# Substitutions in a minibinder against a MIP18 family-like protein

Target sequence: MNLEEKEIEVDNDGIEDIEDHEKKYGKPEEIKKEIIKYLKTIYDPEIPVNIYDLGLIYDLKLKRRPDGYEAIITMTLTSVVCPVGESIVEMVKNIANKIDGLAEVTVNLTFDPPWDRSKMSDEAKLVLGMM

Starting binder sequence: SELERVKELLKIRNEGHRQYKALLKASKKQKRQMERMGLQGTEGYRRVKARVARVKRDVKMFERIIRQLEERKAELEQ

A model of the two together, with the target as the first chain:
């Protein structure tokens, strides 16, 4: 999925002064870009590709809060039996600690649809020699 | 610019390389621990041994890709 090109969905959640919120915490597209940057630093331990280029991120939404943004990330793993899956989820949640303006990352882990190799980016396919 | 793209790719690949070197080190440690316990005939040992071999290949792949990107960066900086 090409989340970089998709306009980020933002839930204002009763925040009335959007311009003030954005002056304090940044614009939603800036937060999205920072999140994607950090997702590209988290690697799958079985496939030598970061989780973003592997196609594990199915959706990314933002929700405004009085203290910044909450990111709601819908994602999967390469296998339901991945023994390090909890570790990957925790690294994704920890992105909140790396981005000013991002108060929390909530992860919705799903296996529907199941991941397959067709979800990998062209960059990932090049790294793995699949072209 | 192409230089900026190469610099970005280097950051991504260097992070993957670092993570996979750590994975290799941990996998080798586990393999040695099982050898000291005499577990070489077990299915668990066979899985750890295969992981060490696979992760070694992946580390070499990262090193090759990084070397190619560093060479391209140097060309673009001239």
């Amino acid at each position: 999925m090409n989340l970089e090109e998709k306009e980020i969905e933002v839930d204002n959640d009763g925040i009335e002064d959007i311009e003030d919120h954005e002056k304090k915490y940044g614009k939603p597209e800036e937060i999205k870009k920072e999140i994607i940057k950090y997702l590209k630093t988290i690697y799958d331990p079985e496939i030598p590709v970061n989780i973003y280029d592997l196609g594990l991120i199915y959706d990314l939404k933002l929700k405004r809060r009085p203290d910044g943004y909450e990111a709601i990330i819908t994602m999967t793993l390469t296998s339901v039996v991945c023994p390090v899956g909890e570790s990957i989820v925790e690294m994704v949640k920890n992105i909140a600690n790396k981005i000013d303006g991002l108060a929390e990352v909530t992860v919705n882990l799903t296996f529907d649809p199941p991941w397959d190799r067709s979800k990998m980016s062209d960059e990932a396919k090049l790294v793995l020699g699949m072209m | 610019s192409e230089l900026e793209r190469v610099k970005e790719l280097l950051k991504i690949r260097n992070e993957g390389h670092r993570q996979y070197k750590a994975l290799l080190k941990a996998s080798k440690k586990q393999k040695r621990q099982m050898e000291r316990m005499g577990l070489q005939g077990t299915e668990g040992y066979r899985r750890v041994k295969a992981r060490v071999a696979r992760v070694k290949r992946d580390v070499k792949m990262f090193e090759r890709i990084i070397r190619q990107l560093e060479e391209r960066k140097a060309e673009l900086e001239q």

The target was a MIP18 family-like domain-containing protein from Campylobacterota. The site centered on its loop from Tyr43 to Pro48, flanked by the helical residues Lys40, Thr41 and Val127. The 78-residue binder met this surface with two helices, the first presenting Ile12, Glu15, Gln19, Tyr20 and Leu23, and the second Arg54, Asp58, Met61, Phe62 and Ile65.

All structures were computational predictions, and all outcomes were calculated from their interfaces rather than measured. Each candidate was built from and compared with the template, meaning the best design up to that point.

## F62V and I65V

Combining F62V and I65V in the second helix lowered computed binding. In the template, Phe62 rested against target Tyr43 and Pro48, and Ile65 against Val127. The candidate could not be placed reliably on the target. The shorter valines may have left this nonpolar patch poorly covered, although their separate effects were unknown.

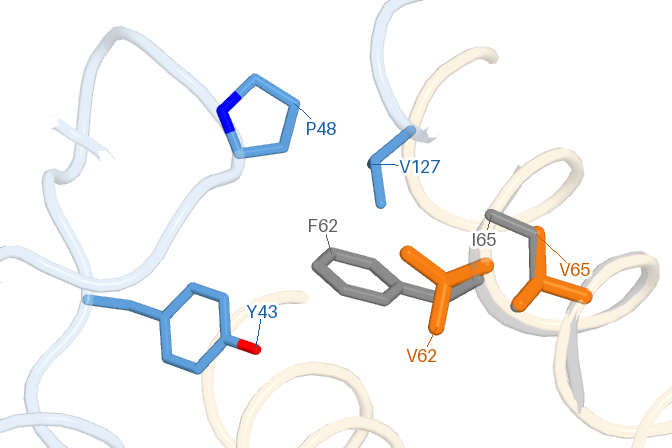
F62V and I65V overlaid on the template's pose near target Tyr43, Pro48 and Val127, with old side chains in gray, new ones in orange and target residues in blue. Here and below, any dashes link polar atoms that lie close in one sampled model; the text counts only contacts that most of the models share.

## I65F

I65F was disfavored by the calculation. The isoleucine had touched target Val127, whereas phenylalanine gave no dependable binding geometry. A rigid aromatic ring was possibly too bulky for this spot.

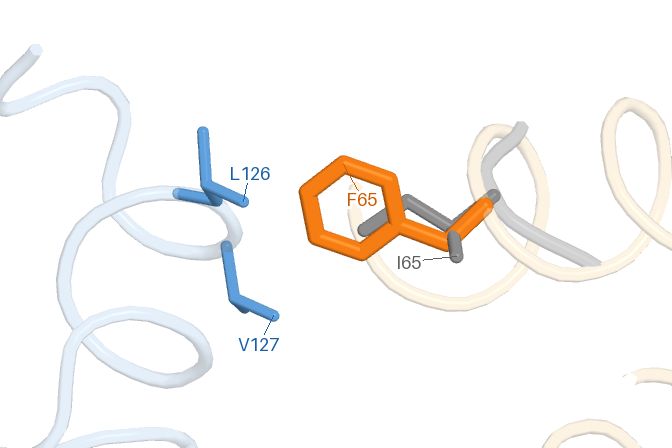
I65F superimposed on the template's pose, beside target Leu126 and Val127.

## R13I and E15L

With R13I and E15L in the first helix, the modelled interaction got weaker. Arg13 had only grazed target Tyr43, Glu123 and Val127, while Glu15 lay against Thr41. Two hydrophobic replacements may have suited these partly polar surroundings badly, but the predicted complex was too uncertain to show how.

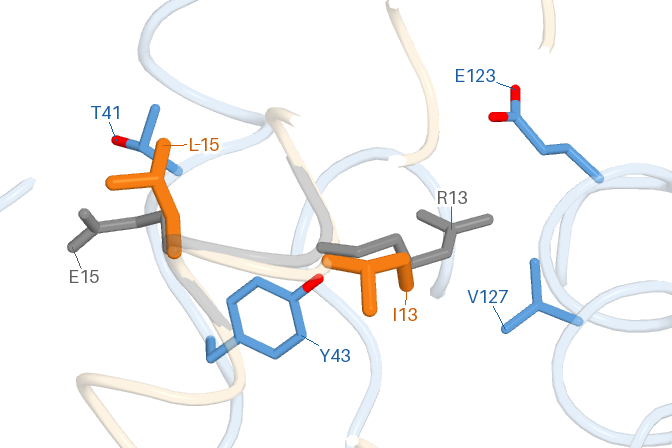
R13I and E15L with target Thr41, Tyr43, Glu123 and Val127.

## I12L and G16W

Computed binding went down with I12L and G16W. On the first helix, Ile12 had leaned on target Lys40 and hydrogen-bonded through its backbone to Tyr43, which Gly16 just brushed. No clear arrangement emerged for the candidate. Tryptophan plausibly crowded a space where glycine had no side chain, though the leucine could also have contributed.

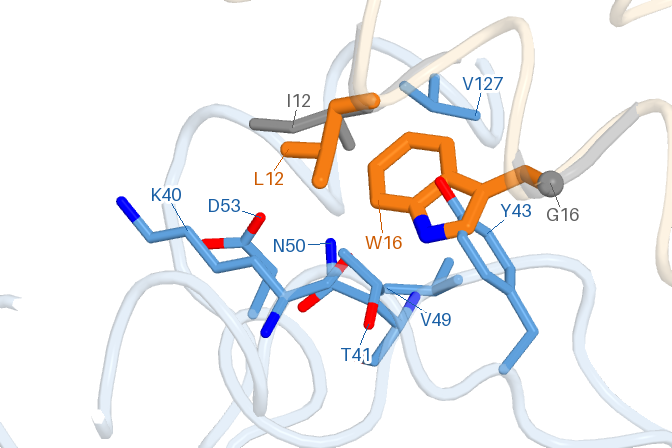
I12L and G16W overlaid on the template's pose, with target residues including Lys40, Thr41 and Tyr43.

## E15R and Y20S

The calculation disfavored the first-helix pair E15R and Y20S. Glu15 had contacted target Thr41. Tyr20 had lain against target Pro45 and Pro48 and hydrogen-bonded to the backbone of Asp44, Pro45 and Ile47. Serine was probably too short to do the same, but the candidate's placement was unresolved and the arginine's share could not be separated.

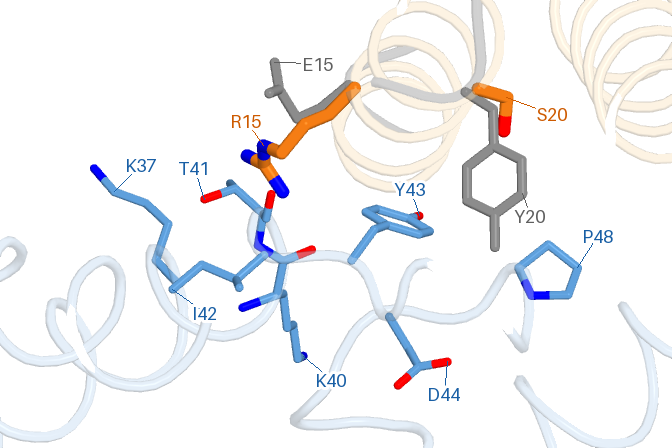
E15R and Y20S laid onto the template's pose, near target residues including Thr41, Asp44 and Pro48.

## L23Y

L23Y weakened the modelled interaction. Leu23, on the first helix, had made a nonpolar contact with target Pro45, and the tyrosine version had no trustworthy fit. A compact aliphatic group may have matched the proline ring better than a long, hydroxyl-tipped aromatic one.

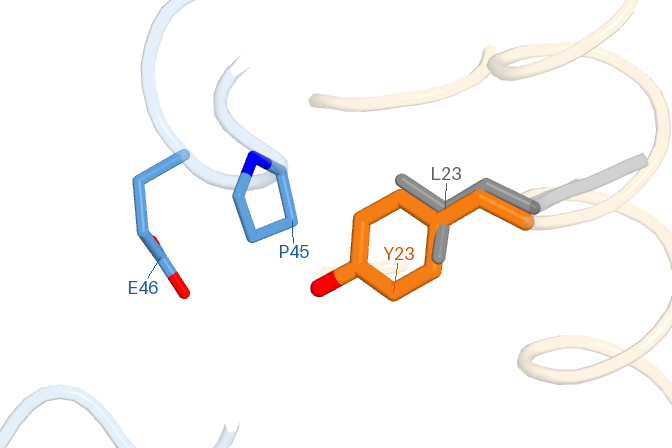
L23Y beside target Pro45 and Glu46.

## D58F

After D58F in the second helix, computed binding fell. Asp58 had sat against target Pro48. Although aromatic rings often stack well on proline, this candidate was not placed with confidence, which suggested there was too little room for one.

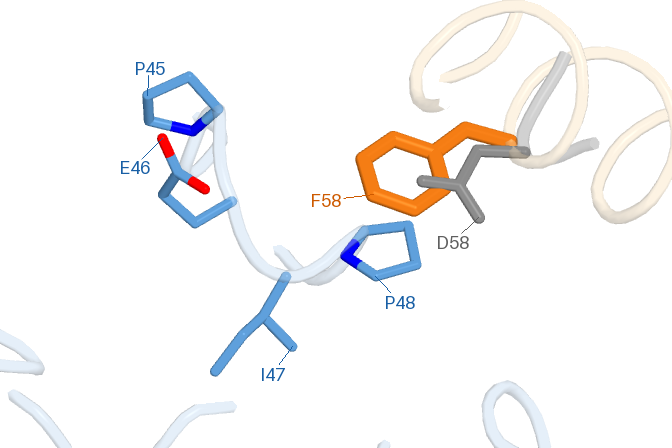
D58F with target Pro45, Glu46, Ile47 and Pro48.

## R54H

The R54H candidate was disfavored by the calculation. Arg54 had reached from the second helix to form a salt bridge with target Glu46. Histidine, being shorter and mostly uncharged at neutral pH, was unlikely to keep that pairing, though its own contacts could not be established.

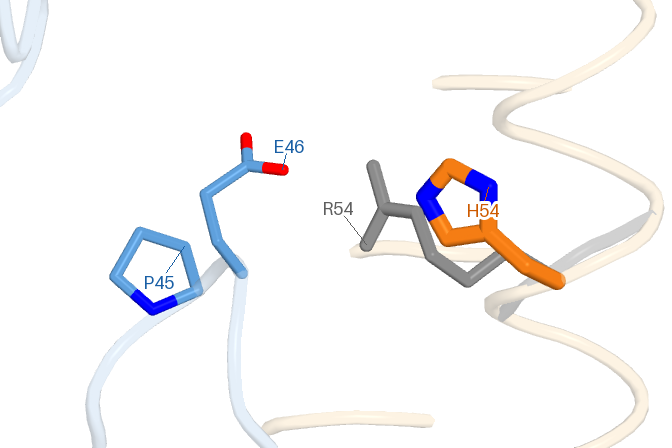
R54H overlaid on the template's pose, next to target Pro45 and Glu46.

## R13Y and G16M

Together, R13Y and G16M made the modelled interaction weaker. Both original residues had lightly touched target Tyr43, and Arg13 also skimmed Glu123 and Val127. The candidate's orientation was uncertain. As with G16W, crowding at position 16 was a reasonable suspicion, but neither glycine substitution was tested alone.

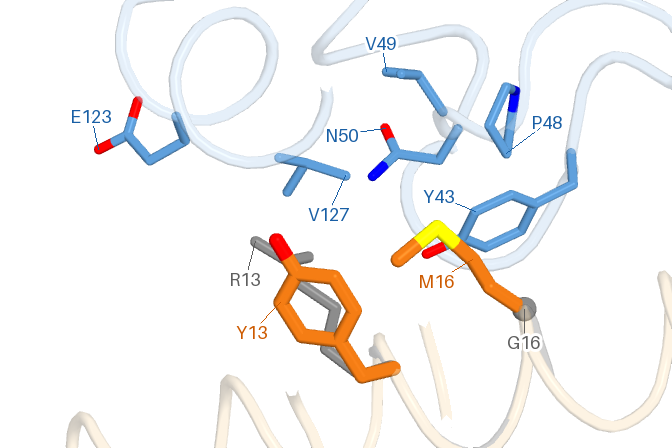
R13Y and G16M superimposed on the template's pose, with target residues including Tyr43, Glu123 and Val127.

## Y20Q

Y20Q reduced computed binding. The tyrosine's hydrogen bonds and proline contacts along the target loop gave way to a poorly defined complex. Glutamine can also form hydrogen bonds, so the result pointed to a need for the ring's reach and flat surface.

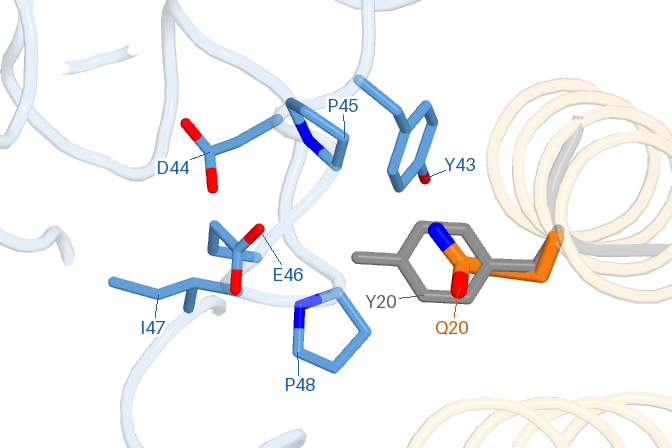
Y20Q laid onto the template's pose along target Tyr43 to Pro48.

## Y20E

The modelled interaction also weakened with Y20E. No reliable contacts replaced those between Tyr20 and the target loop. Glutamate lacked both the ring and the hydroxyl donor, and its charge may have been unwelcome near target Asp44 and Glu46.

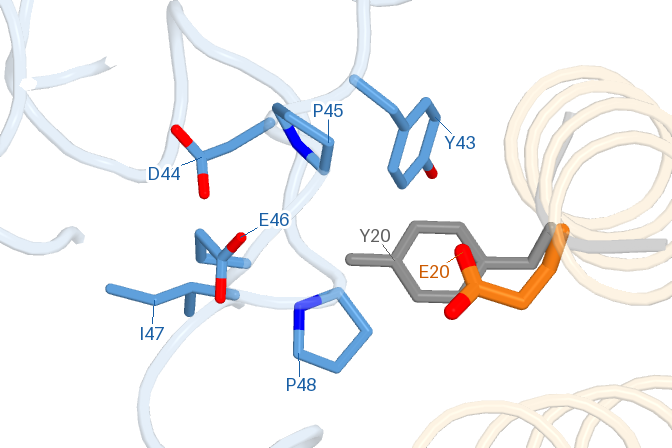
Y20E overlaid on the template's pose along target Tyr43 to Pro48.

## I65Q

I65Q was favored by the calculation, and this candidate replaced the starting design as the template. Where isoleucine had rested on target Val127, glutamine hydrogen-bonded to that residue's backbone. Its flexible amide apparently used a polar group that hydrophobic side chains could not. Elsewhere, binder Glu8 gained a salt bridge with target Lys40.

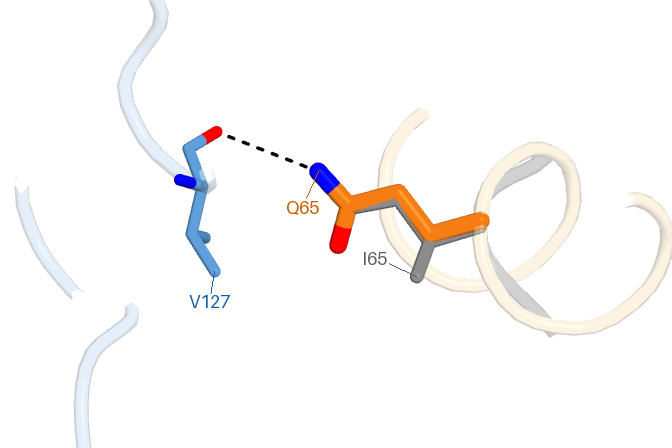
I65Q beside target Val127.

## E15S

Computed binding went up with E15S, which joined I65Q in the template. Serine kept the glutamate's contact with target Thr41 and added a hydrogen bond to its backbone, suggesting that a short hydroxyl side chain suited this close approach. The gain came even though the binder lost both the Glu8 salt bridge and the Gln65 hydrogen bond.

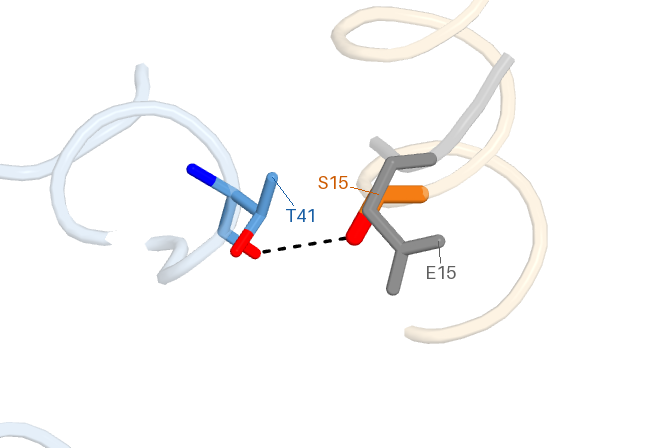
E15S beside target Thr41.

## K11F

K11F made the modelled interaction much stronger and was carried forward. Lys11, on the first helix, had made no lasting contact with the target. Phenylalanine settled against target Lys37 and Thr41, probably covering the lysine's hydrocarbon stem and the threonine's methyl group. It also removed a positive charge near the target's lysines, and the salt bridge from binder Glu8 to target Lys40 returned.

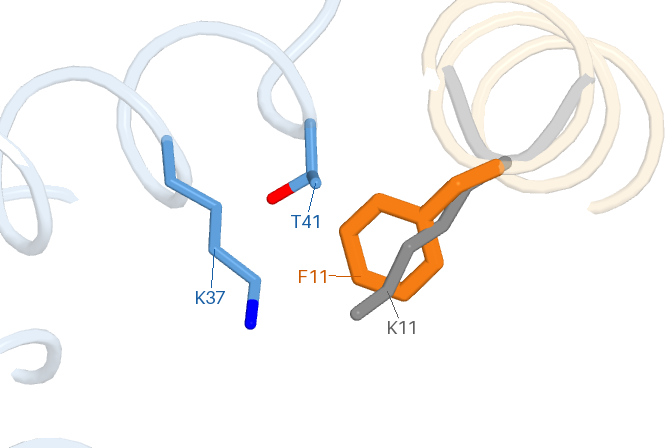
K11F with target Lys37 and Thr41.

## I12E and A50E

The pair I12E and A50E raised computed binding, and both entered the template. Glu12 kept the isoleucine's contact with target Lys40 and its backbone hydrogen bond to Tyr43, but no longer packed against that tyrosine and sat near the like-charged Asp53. Binder Glu8 lost its salt bridge again. Position 50, on the second helix, had no persistent target contact before or after. These contacts did not explain the gain, and neither substitution could be credited alone.

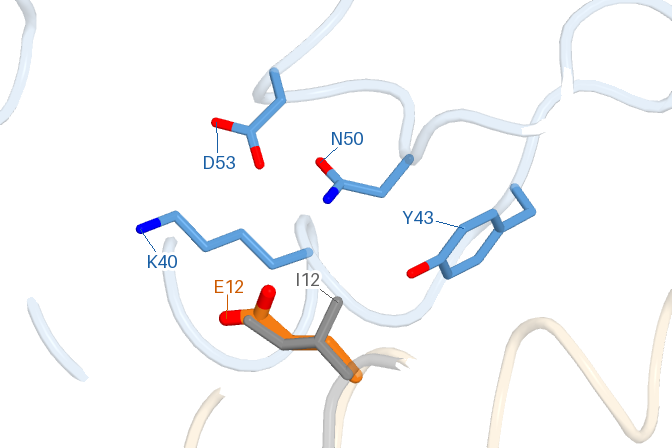
I12E with target Lys40, Tyr43, Asn50 and Asp53.

## V59I

V59I left computed binding about the same and was not kept. Neither side chain at this second-helix position engaged the target steadily, so one extra carbon presumably mattered little to the interface.

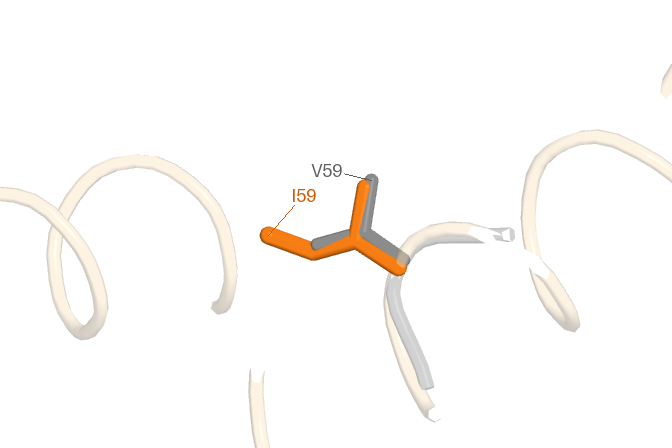
V59I, with no target residue near enough to be drawn.

## The design with K11F, I12E, E15S, A50E and I65Q

Best overall sequence: SELERVKELLFERNSGHRQYKALLKASKKQKRQMERMGLQGTEGYRRVKERVARVKRDVKMFERQIRQLEERKAELEQ

The calculation strongly favored this design over the start, and its interface was predicted with confidence. Binder Phe11 also reached target Tyr38. Binder Arg5 and Arg13 formed salt bridges with target Glu123, although Arg5 lay near the like-charged Lys40. Binder Arg54 now hydrogen-bonded to the backbone of target Pro45 and Glu46.

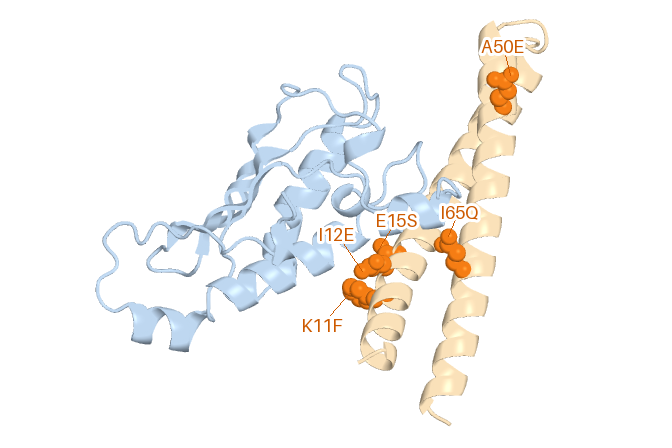
The whole final complex, with the target in pale blue, the binder in pale orange and side chains that differ from the start as orange spheres.

Along the target loop, the predictions favored keeping binder Tyr20 for its ring and hydroxyl, an aliphatic Leu23, a long, positive Arg54 and a small Asp58. Binder Gln19 supplied further hydrogen bonds, and Met61 and Phe62 supplied nonpolar cover, though none of these three was varied alone. At the flanking target helices, the predictions favored an aromatic ring at binder position 11 most strongly, along with a small hydroxyl side chain at 15 and a flexible amide at 65. Glutamates at 12 and 50 were supported only as a pair.

The predictions argued against replacing Tyr20, exchanging Arg54 for histidine, or placing aromatic rings at binder positions 23, 58 or 65. On the less direct evidence of paired substitutions, they also discouraged shrinking Phe62 or putting a bulky side chain in place of Gly16.